# A minibinder for a Streptomyces LysR-family protein, swap by swap

The target is a regulatory helix-turn-helix protein of the LysR family, from Streptomyces.

Target sequence: MLKPRHLLTLRTVVRTGSFVVAARELGYTASAISQQISALEKETGLVLFEREAHGVRATAAAHRLVDLSVPALAAMDDLDHEVHQLATGATAGCGWAVSPPPVSGSYHRRCRP

Starting minibinder, 80 residues: DDRLLDSFERILEDLESDDFDRLYERLERFLRSARARGLNDDDIENKFAYFEYRMYRAGKSDEEVENIMRRIRRAVRRAQ

In silico complex, binder last:
Amino acid sequence: MLKPRHLLTLRTVVRTGSFVVAARELGYTASAISQQISALEKETGLVLFEREAHGVRATAAAHRLVDLSVPALAAMDDLDHEVHQLATGATAGCGWAVSPPPVSGSYHRRCRP
Amino acid sequence: DDRLLDSFERILEDLESDDFDRLYERLERFLRSARARGLNDDDIENKFAYFEYRMYRAGKSDEEVENIMRRIRRAVRRAQ
């Protein structure tokens, strides 16, 4: 199964043209970038990058995969945001007091006036 | 320059095929020369990262790749 982390890494390498720059932006080692792109290639059967004198060159398949990944990554961002809202007990969300303590409360429609 | 980066890539390709001590000594000497000539460290590191990626594509196991990369990192340290 395609992993969002590997797709995010792919997008960053395509944009920057460099494993090293992508590693720096994402907080990984350059070796970790190589491993994640390799794993993505194994999952998809695609060749994603070719050599270049400075940096790397994304293939047409890499560009296409980035484009195809946009809705999936957006959905994961939305989920991450919603989970954060649940964890903080944001005032916009009545009745979703986060368990566990110290502020654990009832779920669903447990607003206190 | 581009010619130095091409020579660097050829050394790494030789390491992919054969893992001889002499190839790691050649890499060490090359890195000293390249740094003395002001070759960009990011370009060097990117060639290492691309080489690692290429070894996985060629079907090398995680163990094989890590062994080669460990010896490359040693050559880098010795060239400093």
């Amino acid at each position: 199964m395609l992993k969002p982390r590997h797709l995010l890494t792919l997008r960053t390498v395509v944009r920057t043209g460099s494993f090293v720059v992508a590693a720096r932006e994402l907080g990984y080692t350059a070796s970790a970038i190589s491993q994640q792109i390799s794993a993505l290639e194994k999952e998809t059967g695609l060749v994603l990058f070719e050599r270049e004198a400075h940096g790397v060159r994304a293939t047409a398949a890499a560009h296409r995969l980035v484009d195809l990944s946009v809705p999936a990554l957006a959905a994961m961002d939305d989920l991450d945001h919603e989970v954060h809202q649940l964890a903080t007990g944001a005032t916009a969300g009545c009745g979703w007091a986060v368990s566990p303590p110290p502020v654990s409360g009832s779920y669903h429609r447990r607003c206190r006036p | 320059d581009d010619r130095l980066l091409d020579s660097f890539e050829r050394i790494l390709e030789d390491l992919e095929s054969d893992d001889f001590d002499r190839l790691y000594e050649r890499l060490e000497r090359f890195l000293r020369s390249a740094r003395a000539r002001g070759l960009n460290d990011d370009d060097i590191e990117n060639k290492f990262a691309y080489f690692e990626y290429r070894m996985y594509r060629a079907g090398k196991s995680d163990e094989e790749v890590e062994n080669i990369m460990r010896r490359i990192r040693r050559a880098v340290r010795r060239a400093q």

Every structure and binding effect described here is a computer prediction, not a measurement.

## Binder helices 3 and 1

The first round tries N46L. Binder N46, on helix 3, hydrogen bonds to the backbone of target F19 and G55 and rests against V20 and G55. What does this swap do to binding? It severely impairs predicted binding, and the model cannot place the binder with confidence. Leucine's side chain cannot form hydrogen bonds, so it probably leaves that backbone without a partner. The parent sequence, meaning the best design so far, changes only when a variant beats it, so N46 stays.

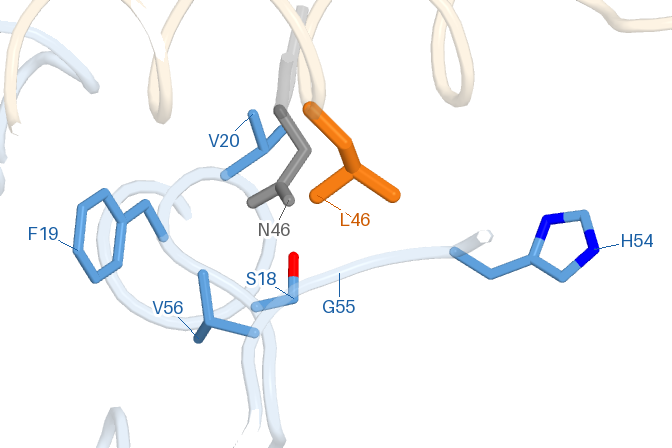
N46L beside target S18, F19, V20 and G55, with the old side chain in gray, the new one in orange and target residues in blue. The close-ups each come from a single predicted structure, whose polar contacts are dashed; the discussion ignores those that don't recur across predictions.

On binder helix 1, D6 only grazes target R51. Is binding tighter or looser after D6Q? Neither, really, in the prediction, and the swap is dropped. Q6 has no lasting contact with the target, and some packing shifts elsewhere, but the aspartate seems to have been contributing little.

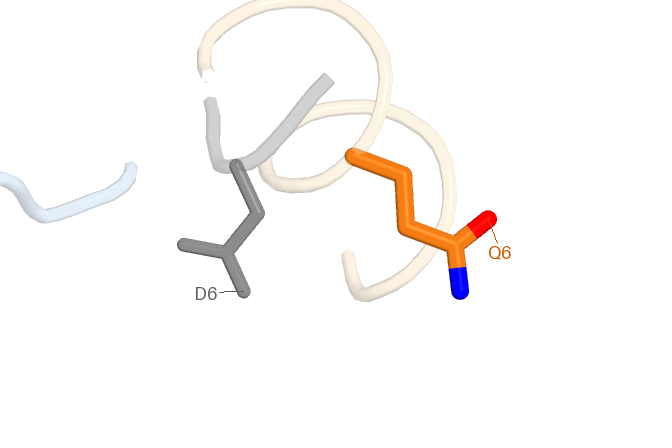
D6Q, with the old binder laid onto the new pose and no target residue near enough to draw.

Binder R57 forms a salt bridge with target E41 and a hydrogen bond to the backbone of target F49. Would one expect R57F to bind less well than the parent sequence? Yes, much weaker binding is expected. The phenylalanine settles against target V47, but that greasy contact apparently cannot replace the arginine's charge pairing and hydrogen bonding.

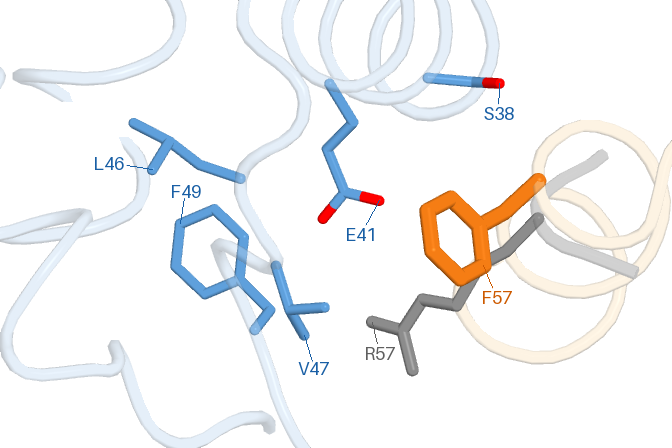
R57F near target E41, V47 and F49.

Binder E45 lies against target V20 and A30. Could E45D boost affinity? No, predicted binding stays level, and E45 remains. The shorter aspartate keeps the charge but only brushes target V20, which suggests that the glutamate's packing is a minor part of the interface.

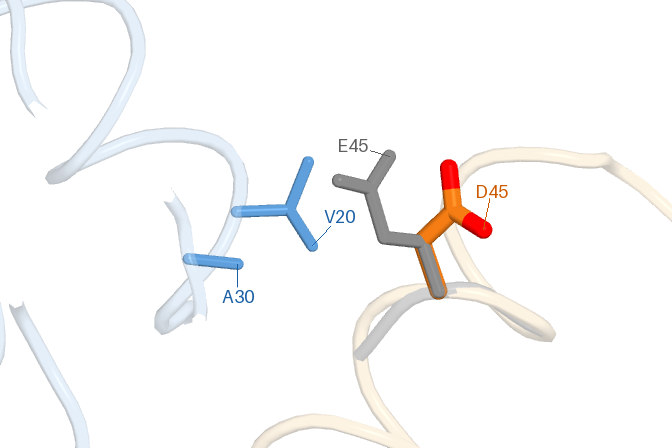
E45D beside target V20 and A30.

Binder A49 tucks against target F19 and A30, while its backbone hydrogen bonds to target S34. Does A49G make the binder stickier? No, it is predicted to be far less sticky. Glycine keeps the backbone bond but loses the packing, and binder E45 and N46 slip off target V20, although new contacts appear elsewhere. Removing the methyl group probably leaves a gap, and glycine's flexibility may also weaken the helix.

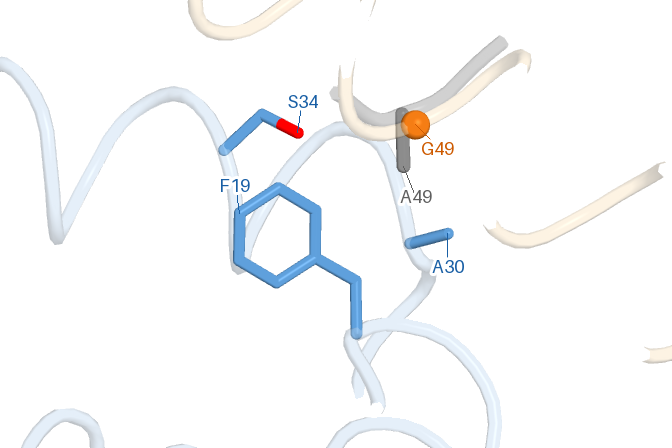
A49G facing target F19, A30 and S34.

## The tyrosines and the N-terminal edge

Binder Y53 sits among target F19, S34, I37, E41 and F49, hydrogen bonding to E41 and the F49 backbone. What does Y53D do to binding? It greatly impairs computed binding, and no reliable bound arrangement emerges. Aspartate is too short to fill the ring's space and would bring a negative charge toward target E41. Either could contribute to the loss.

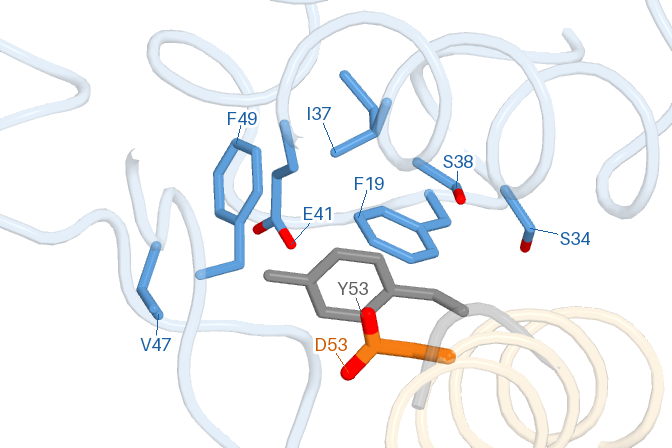
Y53D laid onto the earlier design's pose, among target F19, S34, I37, E41 and F49.

Near the binder's N-terminus, D2 hydrogen bonds to target H54. Tighter or looser after D2F? Neither, by the model's estimate, so the parent sequence stands. The phenylalanine gives up the hydrogen bond and leans on target A53. This may be an even trade, or neither contact may matter much.

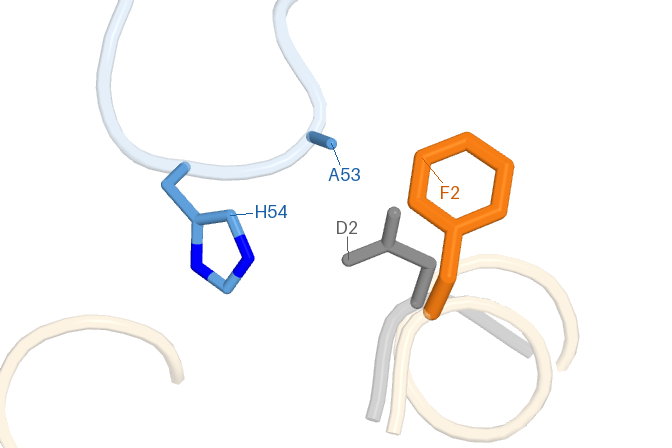
D2F next to target A53 and H54.

Binder Y50 lies against target E50, R51 and V56 and hydrogen bonds to the R51 backbone. Should we anticipate weaker binding from Y50S? Yes, the prediction is far weaker, and the binder's position on the target becomes uncertain. Serine still has a hydroxyl, but without the ring it probably can neither reach the same backbone nor cover the same surface.

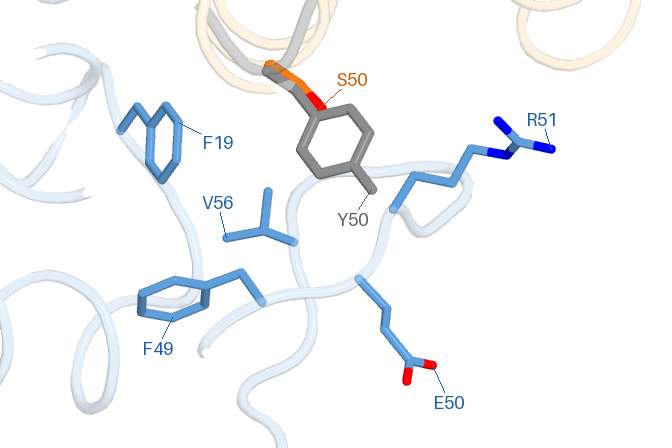
Y50S beside target E50, R51 and V56.

## Around target F19, V20 and H54

This round combines swaps in N46Y+E52L. Binder N46 bonds to the backbone of target F19 and G55, while binder E52 hydrogen bonds to target S31 and touches S31 and S34. Could the pair boost affinity? No, predicted binding falls sharply, with no trustworthy pose to inspect. A bulky tyrosine may not fit against that backbone, and leucine cannot hydrogen bond to the serine, but the blame cannot be divided between them.

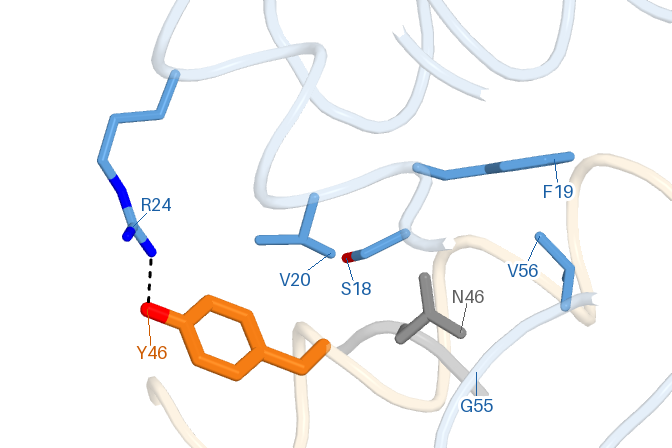
The N46Y swap near target S18, F19, V20, R24 and G55.

N46S puts a smaller polar residue where the binder's asparagine meets target F19, V20 and G55. Does it make the binder stickier? No, the model finds it much less sticky. The serine only skims target S18 and V20, and the backbone hydrogen bonds vanish, though binder Y56 gains a bond to target Q35. Polarity alone seems insufficient here: the side chain also needs reach.

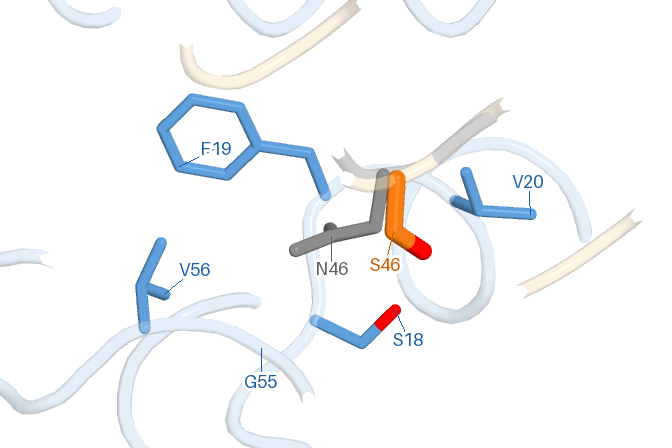
N46S facing target S18, F19, V20 and G55.

Next comes D2E+M55L. Binder D2 hydrogen bonds to target H54, and binder M55, on helix 3, has no consistent target contact. What does the pair do to binding? It enhances predicted binding, and both swaps enter the parent sequence. Neither E2 nor L55 holds a contact with the target, so the interface does not explain the gain. An effect on the binder's own helices is possible, but neither swap is tested alone.

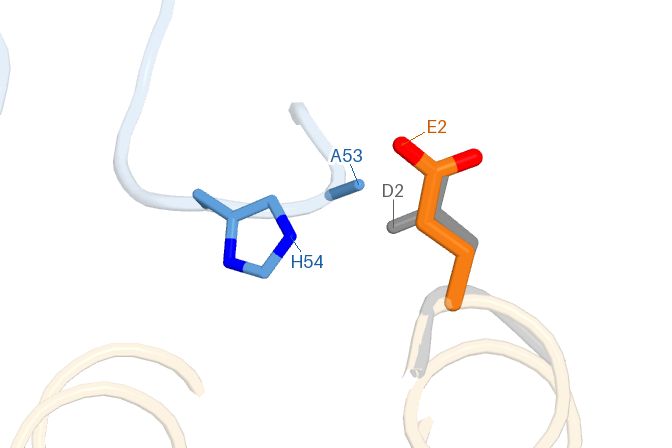
The D2E swap near target A53 and H54.

A49V enlarges the binder alanine that nestles against target F19 and A30 and bonds through its backbone to S34. Is binding tighter or looser? Much looser, according to the prediction. Valine still touches F19 and A30, but the S34 bond disappears, as does the salt bridge from binder R57 to target E41. The branched side chain may nudge helix 3 out of place.

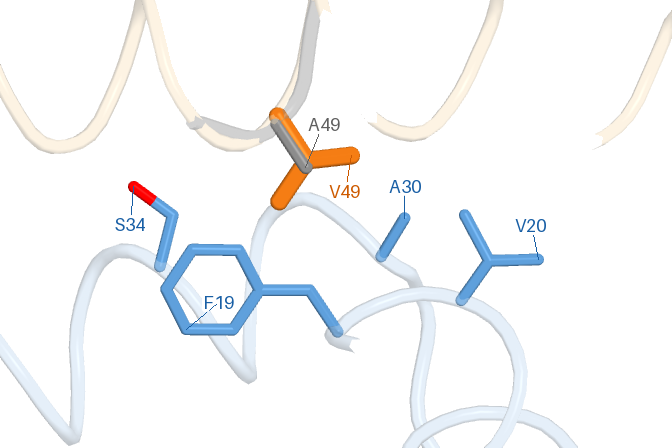
A49V among target F19, V20, A30 and S34.

A49R gives that same binder alanine, beside target F19, A30 and S34, a long, charged replacement. Would one expect it to bind less well than the parent sequence? Yes, far weaker binding is expected. Arginine retains the alanine's contacts, so these alone do not explain the loss. Nearby, binder N46 trades its bond to the target G55 backbone for bonds to S18 and the V20 backbone, perhaps a sign that the extra bulk forces an awkward fit.

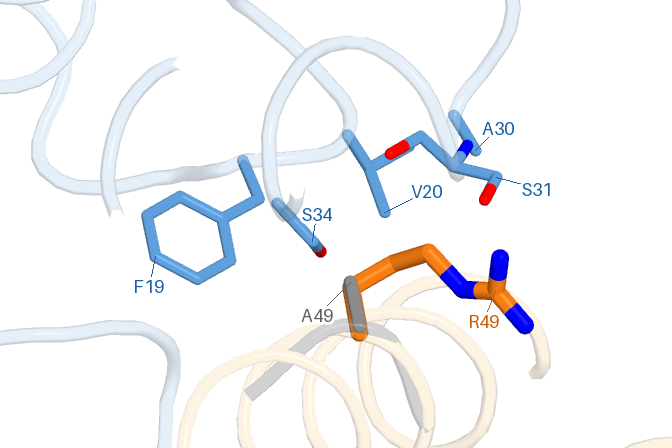
A49R among target F19, V20, A30, S31 and S34.

Binder E2 makes no stable contact with the target, and E2R reverses its charge. Could that boost affinity? No, computed binding stays about level, and E2 is retained. The arginine finds no steady partner either. Taken with D2F, this suggests that the target is fairly indifferent to this position.

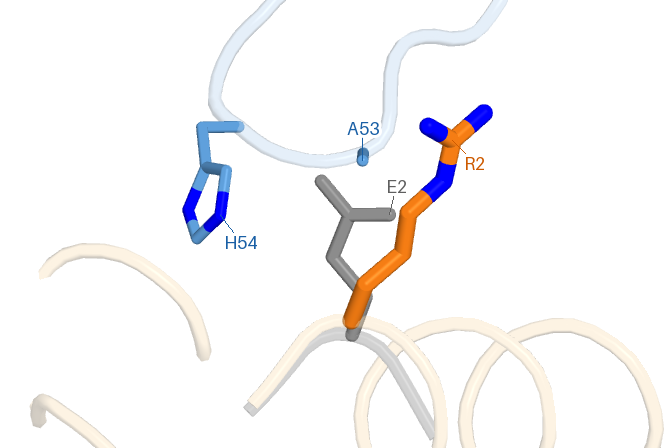
E2R near target A53 and H54.

N46E lengthens and charges the binder residue that bonds to the backbone of target F19 and G55 and rests on V20 and G55. Does it make the binder stickier? Yes, it is predicted to be stickier, and E46 joins the parent sequence. The glutamate hydrogen bonds to target S18 and the backbone of F19 and V20, fitting closely against these residues and G55, while binder D43 loses its packing against target H54. Target F19 and V20 begin a helix, where exposed backbone NH groups typically welcome a negative charge. Glutamate probably caps that helix end in a way that leucine, tyrosine and serine cannot.

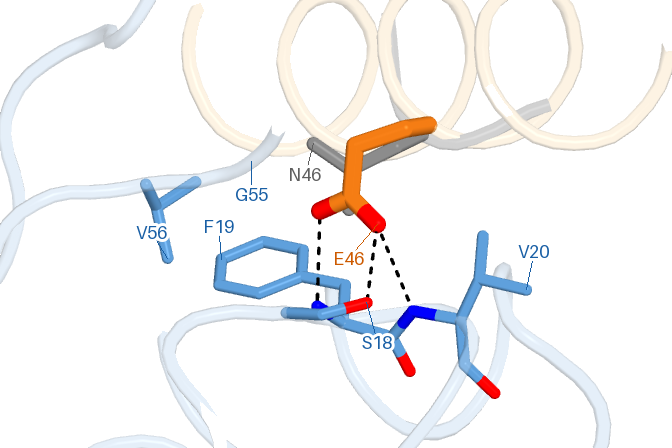
N46E facing target S18, F19, V20 and G55.

## Target R51 and the helix from S31 to E41

On helix 1, binder E9 forms a salt bridge with target R51. What does E9D do to binding? It enhances modelled binding and is carried forward. Aspartate keeps the salt bridge and also sits against R51, while binder L5 picks up contact with target A53. The shorter acid may let helix 1 settle more snugly on this stretch of the target.

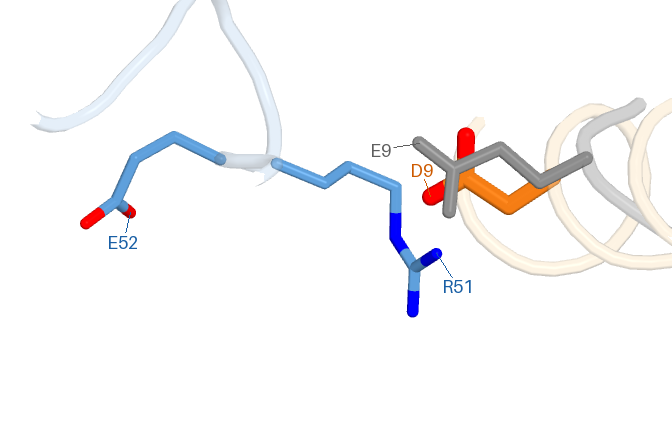
E9D beside target R51 and E52.

Y53I+R57M changes the binder residues that bond to target E41 and the F49 backbone, with the tyrosine also covering F19, S34 and I37. Tighter or looser after this pair? Far looser, the model predicts. I53 touches target F19, S34, I37 and S38, and M57 touches S38, E41 and K42, but the polar links to E41 and F49 are gone. Binder Y50 also loses its hold on target V56 and the R51 backbone. Hydrophobic contact seems a poor substitute for that network, although this round cannot separate the swaps.

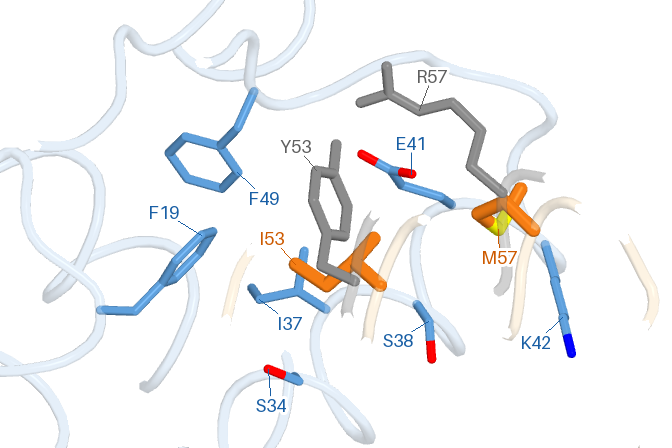
Y53I+R57M among target F19, I37, S38, E41, K42 and F49.

Binder K47 hydrogen bonds to the backbone of target E52 and A53. Should we anticipate weaker binding from K47R? Yes, predicted binding is weaker, so the lysine stays. Arginine keeps only the A53 bond and brings its positive charge close to target R51. On helix 1, binder L5 loses contact with target A53 and H54, and binder E13 loses a salt bridge to R51. Repulsion and extra bulk plausibly disturb this whole corner.

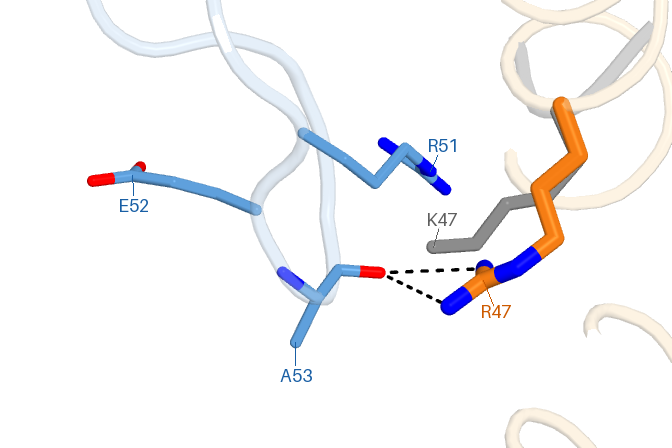
K47R near target R51, E52 and A53.

Binder E66, on helix 4, has no regular contact with the target. Could removing its charge with E66Q boost affinity? No, expected binding stays level, and the swap is not kept. The glutamine makes only glancing contact with target S31 and Q35, probably too little to matter.

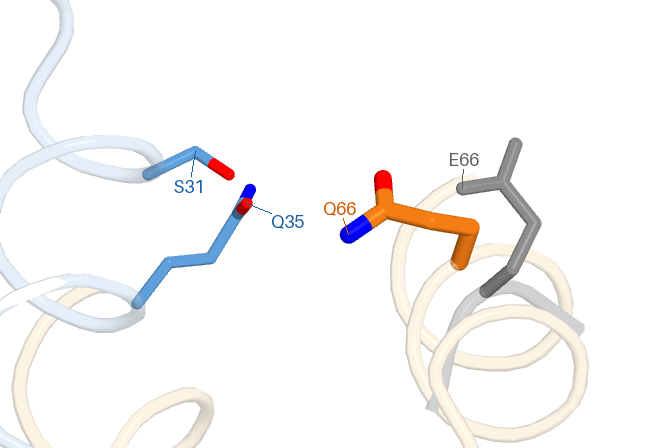
E66Q near target S31 and Q35.

## The whole interface

The best design overall is D2E+E9D+N46E+M55L. It is predicted to bind far better than the starting design, and its interface is modelled with confidence.

Final sequence: DERLLDSFDRILEDLESDDFDRLYERLERFLRSARARGLNDDDIEEKFAYFEYRLYRAGKSDEEVENIMRRIRRAVRRAQ

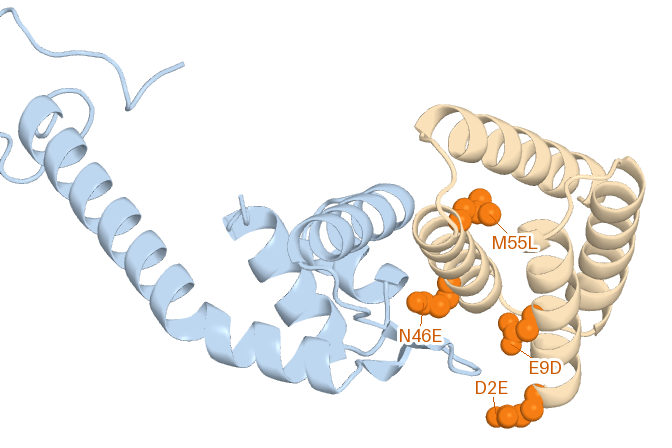
The final complex, with the target in pale blue, the binder in pale orange and the side chains changed by D2E+E9D+N46E+M55L as orange spheres.

The predictions favor a binder whose helix 3 carries the interface through positions 46, 49, 50, 53 and 57. Position 46 needs a polar side chain that reaches the target backbone around F19, and glutamate does best among those tried. Position 49 suits alanine, small but still able to touch target F19 and A30. Tyrosines at 50 and 53 combine broad packing with hydrogen bonds, and arginine at 57 pairs with target E41 while bonding to the F49 backbone.

Around target R51, the predictions favor acids on binder helix 1, with aspartate preferred at 9, and lysine over arginine at binder position 47. E2 and L55 help as a pair, for reasons the contacts leave open. Binder positions 2, 6, 45 and 66 tolerate the single swaps tried there without gaining from them.

The changes to avoid, by these predictions, are a short or greasy side chain at binder position 46, glycine or added bulk at 49, small replacements for the tyrosines at 50 and 53, and trading the polar bonds around target E41 for hydrophobic contact alone.